Antibody Fv mutations against an Allisonella histaminiformans protein

The target is an endonuclease domain-containing protein from Allisonella histaminiformans, possibly one domain of it. The site is mostly helical, with a few loop residues, and mixes charged and hydrophobic side chains.

Target sequence: MGKYIYGTPRAKQHARHLRKTMTREEGILWRCYLRKYPVRFYRQYAIGEYIADFYCRQAKLVIELDGLQHFMEAGQEHDPKRTGFMEKFGIQVLRFTNKEILSNLYGVCEYIDLVVKNRLKKLQNS

Starting binder, an antibody Fv: VH: QVQLVQSGAEVKKPGASVKVSCKASGYTFEDLGLNWVRQAPGQGLEWIGWIFLYDGFAKYNEKFKGRVTMTRDTSISTAYMELSRLRSDDTAVYYCATALFFGEEWRFYWGQGTLVTVSS VL: DIQMTQSPSSLSASVGDRVTITCKASQNIYSYLAWFQQKPGKAPKALIYSASNLLSGVPSRFSGSGSGTDFTLTISSLQPEDFATYYCQQLYEAPLTFGQGTKLEIK

Folding the sequences together gives this model.
């Protein structure tokens, strides 16, 4: 069991609001897959000052859905403060475009399963 | 037990519309993404589109854009596919189908099919 | 659109034979491919997902392999109930296209 990273009170309140107003693509991934995944995912989860779209605590895995495809070609680095924070705590960030959710849902789900399983294997060996 | 039960066979004239229903049971209706697939007599399977039953968002095969509409009524756990301006080559069995995740594996469910015959 | 091409279109075989059906994608679909069996007058039945994962309740004589563009369904010892039409479907990118089918007939 890893160390918990608590959300700030402000981030926790904002996350509760966002859970009531999930985007279409977030709703699809949640209801069709993540809600029922055998390793628990949380939606709109506060991690420090940041809010993750989805977070698997056991795998230290954040899943982010992003609608700005052209601006996201270098996407893993478009928010270096966020990325640096996540890396500091051993959290991997996995990003999908909204187009991928709408056009390739099954592929997204299979890739998430692969990443989760690999993460759990790595973390158990540490 | 998960079931998809479709409406009965239909005979239509060219230019008419048809609306096929698919009633789902044994699963939370609003968590379904439902596919519509057709098969002309003696032919292969053709994907028509997909609908997310929570909010009704649909993705259509562009081949059918402008002629197909997918809807649902959550109060009776029923999805619909309507095809307009029917032609004789729209004669086919129409299926609703879904892939569901049960926490360990995907399971695939198909309705029994609805024969739509378009003849002049 | 991603085209899926099956080979052969039809095949005659005897009970006990080893049967191989192939499916080729027009572009890389990684392993996002399912195999279906369909008997006359019935809805298709899924056999395999993610190219090689056998669905629960499907006999172990069925197997799938491949990735990228080239995929194979194998029946190791054909049984009388296996005479049917088989379809592949790519699940990588909408429209979620099917192969044209392979009809497996008794010799």
């Amino acid at each position: 069991m890893g160390k918990y990273i608590y959300g700030t009170p402000r981030a926790k309140q904002h996350a509760r609001h966002l859970r009531k107003t999930m985007t279409r693509e977030e709703g699809i991934l949640w209801r069709c897959y993540l809600r029922k995944y055998p390793v628990r995912f949380y939606r709109q989860y506060a991690i420090g000052e940041y809010i993750a779209d989805f977070y698997c605590r056991q795998a230290k895995l954040v899943i982010e859905l992003d609608g700005l495809q052209h601006f996201m070609e270098a996407g893993q680095e478009h928010d270096p403060k966020r990325t640096g924070f996540m890396e500091k705590f051993g959290i991997q960030v996995l990003r999908f475009t909204n187009k991928e959710i709408l056009s390739n849902l099954y592929g997204v789900c299979e890739y998430i399963d692969l990443v989760v399983k690999n993460r759990l294997k790595k973390l158990q060996n540490s | 037990q998960v079931q998809l039960v479709q409406s009965g066979a239909e005979v239509k004239k060219p230019g008419a519309s048809v609306k096929v229903s698919c009633k789902a049971s044994g699963y939370t209706f609003e968590d379904l993404g439902l596919n519509w697939v057709r098969q002309a007599p003696g032919q292969g399977l053709e994907w028509i589109g997909w609908i997310f039953l929570y909010d009704g968002f649909a993705k259509y095969n562009e081949k059918f854009k402008g002629r197909v509409t997918m809807t649902r009524d959550t109060s009776i756990s029923t999805a619909y596919m309507e095809l307009s301006r029917l032609r004789s080559d729209d004669t086919a069995v129409y299926y609703c189908a879904t892939a569901l995740f049960f926490g360990e594996e995907w399971r695939f469910y198909w309705g029994q099919g609805t024969l739509v015959t378009v003849s002049s | 659109d991603i085209q899926m091409t099956q080979s052969p279109s039809s095949l005659s075989a005897s009970v006990g034979d080893r049967v191989t059906i192939t499916c080729k994608a027009s572009q890389n679909i990684y392993s996002y491919l399912a195999w279906f069996q369909q008997k006359p007058g019935k809805a298709p039945k899924a056999l395999i997902y993610s190219a090689s994962n056998l669905l629960s309740g499907v006999p172990s004589r069925f197997s799938g392999s491949g990735s990228g563009t080239d995929f194979t369904l194998t029946i190791s010892s054909l049984q009388p109930e296996d005479f049917a039409t088989y379809y592949c479907q790519q699940l990588y990118e909408a429209p979620l296209t099917f192969g044209q089918g392979t009809k497996l007939e008794i010799k």

All structures and outcomes here come from computation, not from experiment. H: and L: mark the binder's heavy and light chains, and unprefixed residues belong to the target. Numbering is sequential along each chain and follows no antibody scheme. Each mutant is made from, and compared with, the incumbent, the best design so far.

1. Q: Do methionine in place of H:Trp106, serine in place of L:Glu93 and phenylalanine in place of L:Leu96 strengthen binding? A: No, predicted binding gets far weaker, and the starting design stays. In the incumbent, H:Trp106 of CDR-H3 lies against Tyr33, Tyr106 and Cys109, while both light-chain residues only graze Ser103. The mutant cannot be placed reliably on the target. Losing the large indole ring is a plausible cause, though the three mutations are not separated.

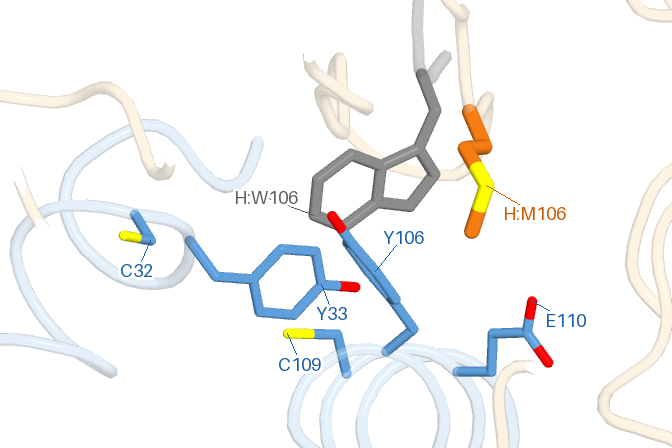
Methionine (orange) in place of H:Trp106 (gray), with target residues including Tyr33, Tyr106 and Cys109 in blue. Each close-up shows one of several predicted models, with close polar atoms joined by dashes; a bond that most other predictions lack is treated as absent in the text.

2. Q: Do tryptophans in place of H:Phe52 and H:Tyr54 leave affinity unchanged? A: No, predicted affinity actually increases, and this mutant becomes the incumbent. In CDR-H2, H:Trp52 keeps the contacts with Ile28, Arg31 and Cys32 but not Gly27, and H:Trp54 rests on Arg31 as the tyrosine does. Elsewhere, H:Phe101 loses Pro38. Broader rings may cover this helix better, but no new contact accounts for the gain.

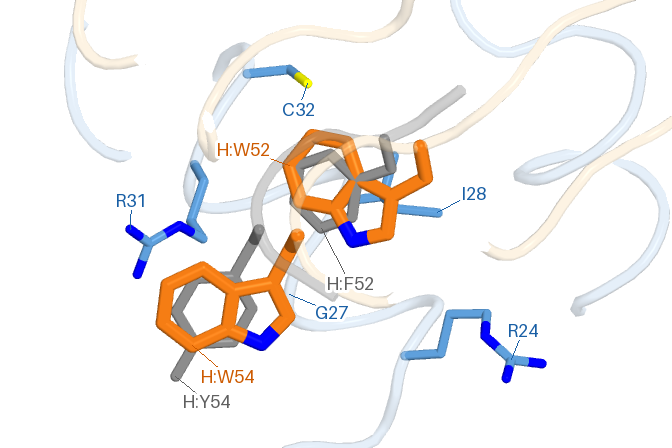
Tryptophans in place of H:Phe52 and H:Tyr54, with Arg24, Gly27, Ile28, Arg31 and Cys32.

3. Q: Do asparagine in place of H:Gly103 and leucine in place of L:Tyr92 make the binder stickier? A: No, it is predicted to be far less sticky, and both are dropped. L:Tyr92 in CDR-L3 meets Asn104 through packing and a backbone hydrogen bond, whereas leucine merely brushes Ser103 and Asn104. H:Asn103 loses the glycine's faint contacts with Lys36 and Pro38. L:Ala94 also leaves Ser103, while H:Glu104 reaches Pro38. The cost may come from the missing ring, or from taking a flexible glycine out of CDR-H3.

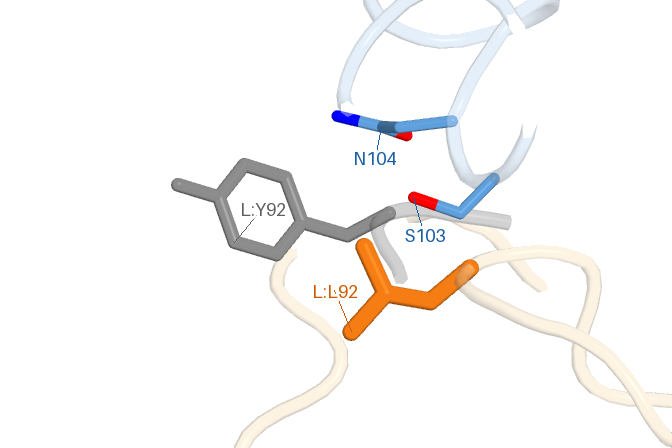
Leucine in place of L:Tyr92, with Ser103 and Asn104.

4. Q: Suppose leucine goes in place of H:Glu30, isoleucine in place of H:Gly33 and tyrosine in place of H:Phe101. What happens to binding? A: Predicted binding increases, and all three join the incumbent. H:Ile33 in CDR-H1 reaches Cys32, where glycine has no stable contact. H:Tyr101 keeps the phenylalanine's contacts with Tyr33, Lys36 and Tyr37, and H:Leu30 gives up a marginal one with Arg31. Isoleucine may fill a gap, but no mutation can be credited alone.

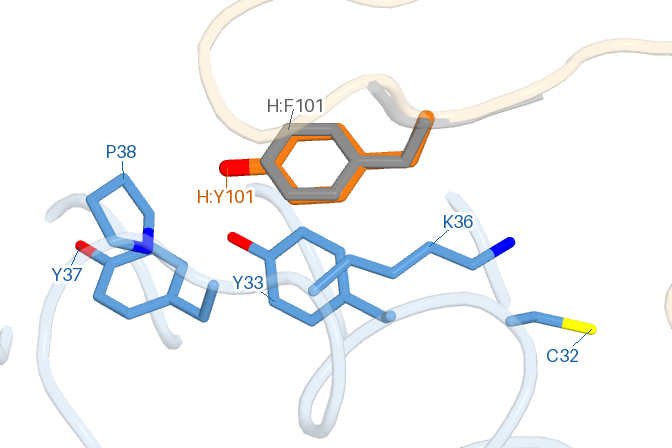
Tyrosine in place of H:Phe101, with Cys32, Tyr33, Lys36, Tyr37 and Pro38.

5. Q: Does aspartate in place of H:Trp54 strengthen binding? A: No, predicted binding stays about the same, so tryptophan remains. Aspartate still lies against Arg31 and adds a salt bridge to it. H:Leu30 gains a backbone hydrogen bond to Arg31, and H:Trp52 reaches Arg24. Arginine can pair with either a ring or a carboxylate, and here the two appear about equally useful.

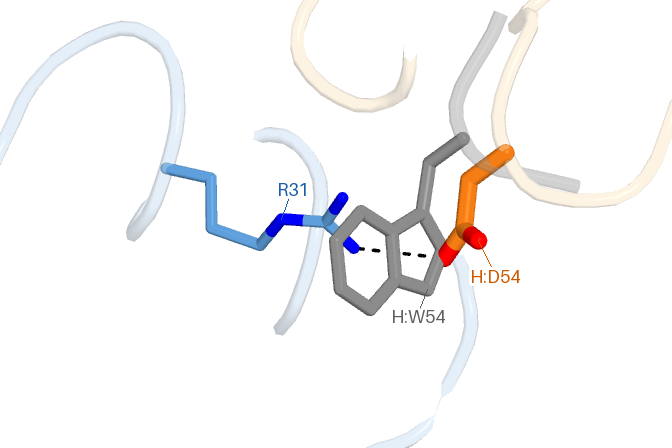
Aspartate in place of H:Trp54, with Arg31.

6. Q: Do aspartate in place of H:Tyr27 and serine in place of H:Trp106 leave affinity intact? A: No, predicted affinity drops steeply, and the incumbent stands. Neither new residue holds a target contact, so the hydrogen bond from H:Tyr27 to Lys36 disappears along with the tryptophan's packing against Tyr33, Tyr106 and Cys109. H:Trp52 gains Arg24 and Gly27, but H:Asp55 loses its packing with Arg24, and H:Tyr101 with Tyr37. Serine is probably too small and polar for the hydrophobic patch, though the aspartate may share the blame.

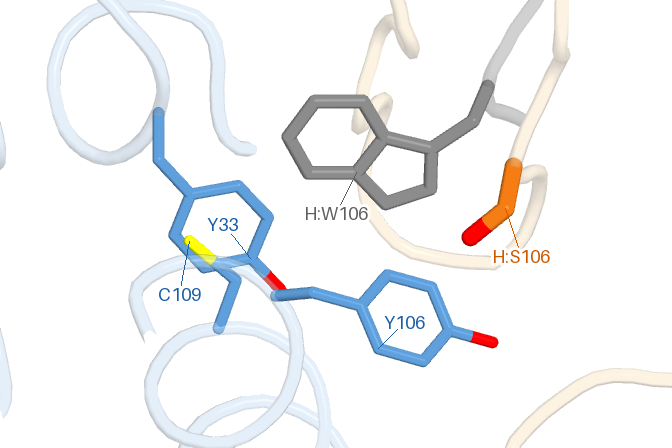
Serine in place of H:Trp106, with Tyr33, Tyr106 and Cys109.

7. Q: Do glutamates in place of H:Asp31 and H:Tyr101, with phenylalanine in place of L:Tyr49, make the binder stickier? A: No, it is modelled as far less sticky, and none is kept. In the incumbent, H:Asp31 forms salt bridges with Arg31 and Arg35, H:Tyr101 sits against Tyr33, Lys36 and Tyr37, and the framework residue L:Tyr49 touches Tyr106. The mutant has no dependable bound structure, so its contacts offer no explanation. A charge in the largely aromatic setting of H:Tyr101 is one suspect.

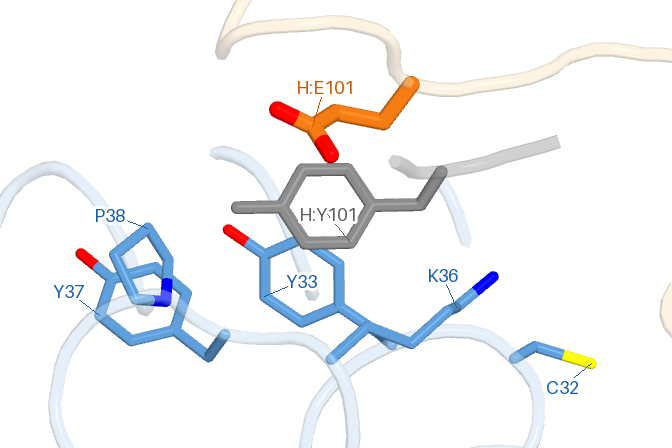
Glutamate in place of H:Tyr101, with Cys32, Tyr33, Lys36, Tyr37 and Pro38.

8. Q: With tyrosine in place of L:Asn53 and tryptophan in place of L:Tyr92, what happens to binding? A: Predicted binding stays roughly put, and the incumbent is unchanged. L:Tyr53 in CDR-L2 loses the asparagine's slight contact with Glu110. L:Trp92 keeps the packing against Asn104, makes a backbone hydrogen bond with it and extends to Gly107. This position seems to accept a larger ring, without evident benefit.

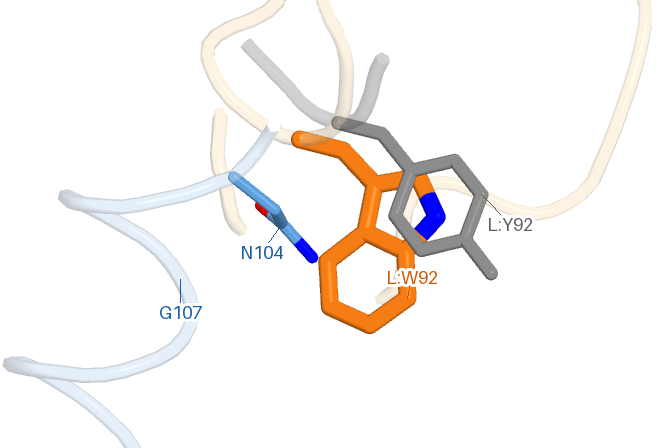
Tryptophan in place of L:Tyr92, with Asn104 and Gly107.

9. Q: Does threonine in place of L:Ser31 strengthen binding? A: No, computed binding stays about the same, and serine is retained. Neither side chain engages the target consistently from this CDR-L1 position, so the extra methyl group presumably has little to act on.

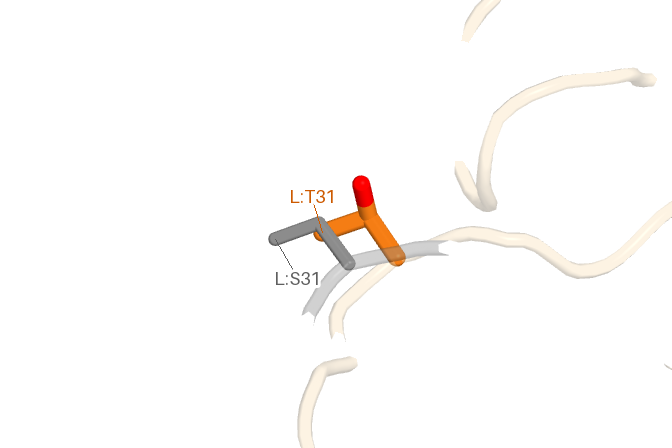
Threonine in place of L:Ser31, with no target residue near enough to show.

10. Q: Do glutamine in place of H:Asp31, arginine in place of L:Tyr49 and tyrosine in place of L:Leu91 leave affinity intact? A: Yes, predicted affinity is essentially intact, but the incumbent stays. H:Gln31 trades salt bridges with Arg31 and Arg35 for a hydrogen bond to Arg35. L:Arg49 leaves Tyr106 for a salt bridge with Glu110, while L:Tyr91 keeps Tyr106 and adds packing and a hydrogen bond with Glu110. L:Tyr30 and L:Tyr32 reach Met72 and Phe71 respectively, as packing lapses between H:Asp55 and Arg24 and between L:Tyr92 and Asn104. The gains and losses may cancel.

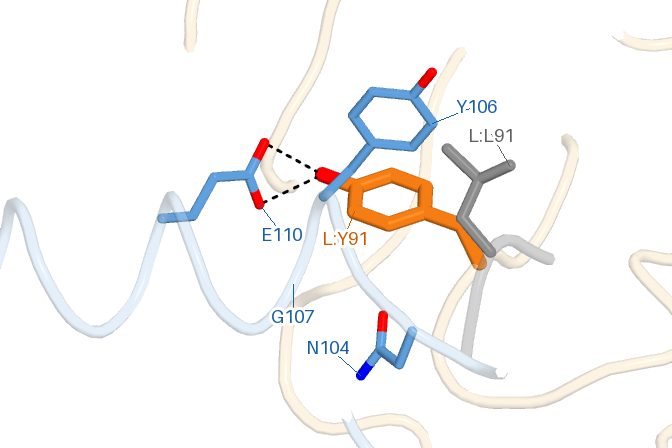
Tyrosine in place of L:Leu91, with Asn104, Tyr106, Gly107 and Glu110.

11. Q: Do phenylalanine in place of H:Trp52 and aspartate in place of H:Tyr101 make the binder stickier? A: No, it is predicted to be much less sticky, and both are discarded. H:Phe52 keeps Ile28, Arg31 and Cys32 and adds Gly27, but H:Asp101 holds only Tyr33, losing Lys36 and Tyr37. H:Tyr27 gains packing with Lys36, and H:Asp55 loses packing with Arg24. As in mutant 7, an acid seems a poor substitute for the ring despite the nearby lysine, although the return to phenylalanine may also cost something.

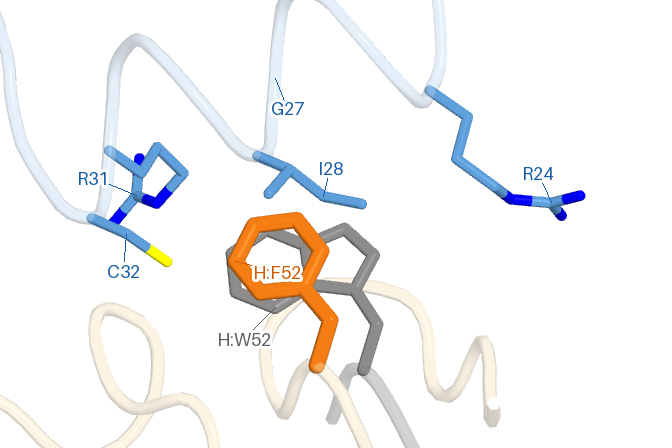
Phenylalanine in place of H:Trp52, with Arg24, Gly27, Ile28, Arg31 and Cys32.

12. Q: Suppose arginine goes in place of H:Glu104. What happens to binding? A: Modelled binding hardly moves, and glutamate stays. Arginine settles against Pro38, which glutamate only skims, and H:Trp52 picks up Arg24. Tolerance of a charge reversal suggests that charge matters little at this CDR-H3 position.

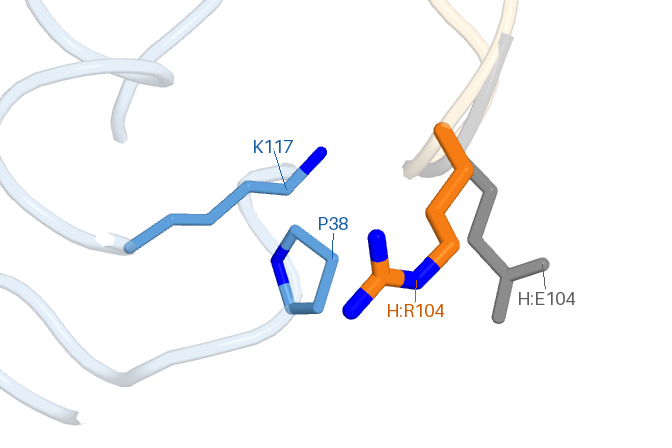
Arginine in place of H:Glu104, with Pro38 and Lys117.

13. Q: Does tyrosine in place of H:Trp50 strengthen binding? A: No, predicted binding is about the same, so the incumbent holds. From CDR-H2, both residues lie against Leu102 and hydrogen-bond to its backbone, though H:Asp55 loses its packing with Arg24 in the mutant. Each offers a ring bearing a hydrogen-bond donor, which probably makes them interchangeable here.

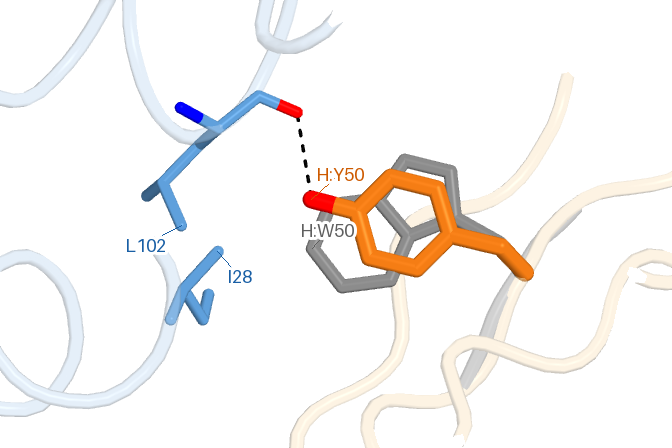
Tyrosine in place of H:Trp50, with Ile28 and Leu102.

14. Q: Do phenylalanine in place of H:Trp52, tyrosine in place of H:Phe57 and leucine in place of H:Trp106 leave affinity intact? A: No, predicted affinity drops sharply, and none is carried forward. H:Leu106 loses the tryptophan's hold on Tyr33, Tyr106 and Cys109, H:Phe52 retains only Ile28, and H:Tyr57 preserves contacts with Arg24 and Leu102. Elsewhere, H:Tyr101 leaves Lys36 and Tyr37, H:Trp50 shifts its packing from Leu102 to Ser103, H:Asp31 bridges to Lys36, and H:Ile33 reaches Leu105. Hydrophobicity alone may not replace H:Trp106, though its effect is not isolated.

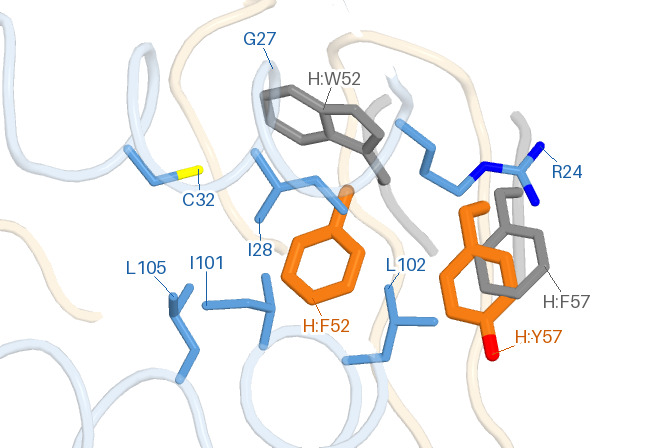
Phenylalanine in place of H:Trp52 and tyrosine in place of H:Phe57, with target residues including Arg24, Ile28, Cys32 and Leu102.

15. Q: Does valine in place of L:Tyr32 make the binder stickier? A: Yes, it is predicted to be stickier and becomes the incumbent. Valine in CDR-L1 keeps the tyrosine's contact with Gly107 and adds Tyr106. Hydrogen bonds appear from H:Lys59 to Ser103 and from L:Ser31 to Glu110, while H:Asp55 loses packing with Arg24. The compact side chain may let the binder sit closer to the helix around Gly107.

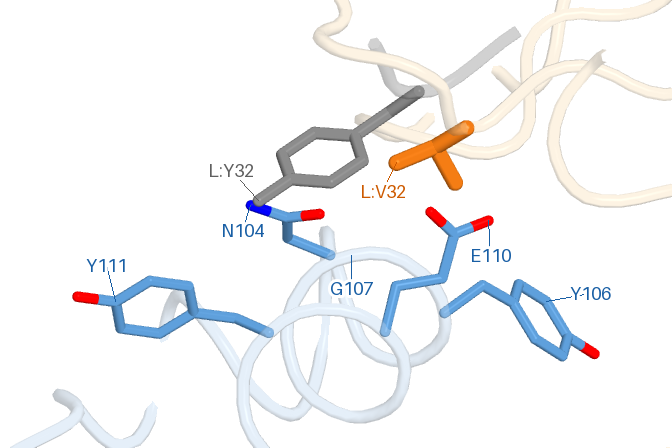
Valine in place of L:Tyr32, with Asn104, Tyr106, Gly107, Glu110 and Tyr111.

Mutant 15 is the best design overall, with far better predicted binding than the start. It carries H:Leu30, H:Ile33, H:Trp52, H:Trp54, H:Tyr101 and L:Val32.

Final sequence: VH: QVQLVQSGAEVKKPGASVKVSCKASGYTFLDLILNWVRQAPGQGLEWIGWIWLWDGFAKYNEKFKGRVTMTRDTSISTAYMELSRLRSDDTAVYYCATALYFGEEWRFYWGQGTLVTVSS VL: DIQMTQSPSSLSASVGDRVTITCKASQNIYSVLAWFQQKPGKAPKALIYSASNLLSGVPSRFSGSGSGTDFTLTISSLQPEDFATYYCQQLYEAPLTFGQGTKLEIK

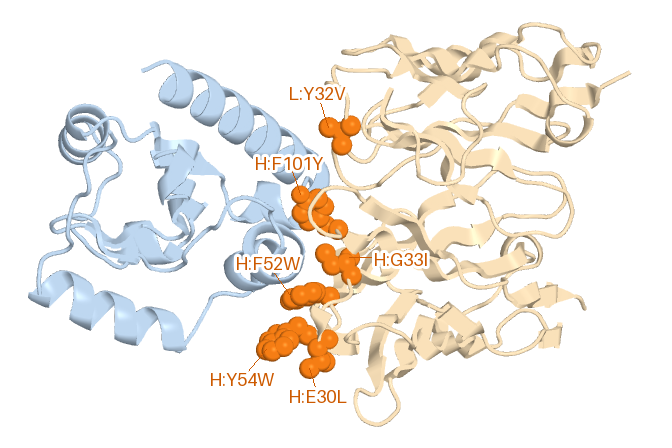
The final complex, with the target pale blue, the binder pale orange and the side chains that differ from the start as orange spheres.

Against this target, the predictions favor two large aromatics in CDR-H3: H:Trp106 against Tyr33, Tyr106 and Cys109, and H:Tyr101 against Tyr33, Lys36 and Tyr37. Around Ile28, Arg31 and Cys32, they favor the bulk of H:Trp52 and H:Ile33, each introduced alongside other mutations. Opposite Tyr106 and Gly107 they favor the small, hydrophobic L:Val32, the only gain traced to a single mutation.

Acidic residues complement the target's arginines in the model, with H:Asp31 facing Arg31 and Arg35 and H:Asp55 facing Arg24. There is also some latitude: aspartate can stand in for H:Trp54, tyrosine for H:Trp50 and apparently tryptophan for L:Tyr92.

The predictions argue against a smaller, nonaromatic residue in place of H:Trp106, an acid in place of H:Tyr101, and the pairing of H:Asn103 with L:Leu92. Each warning rests on mutants with several mutations, so the blame on any one position remains an inference.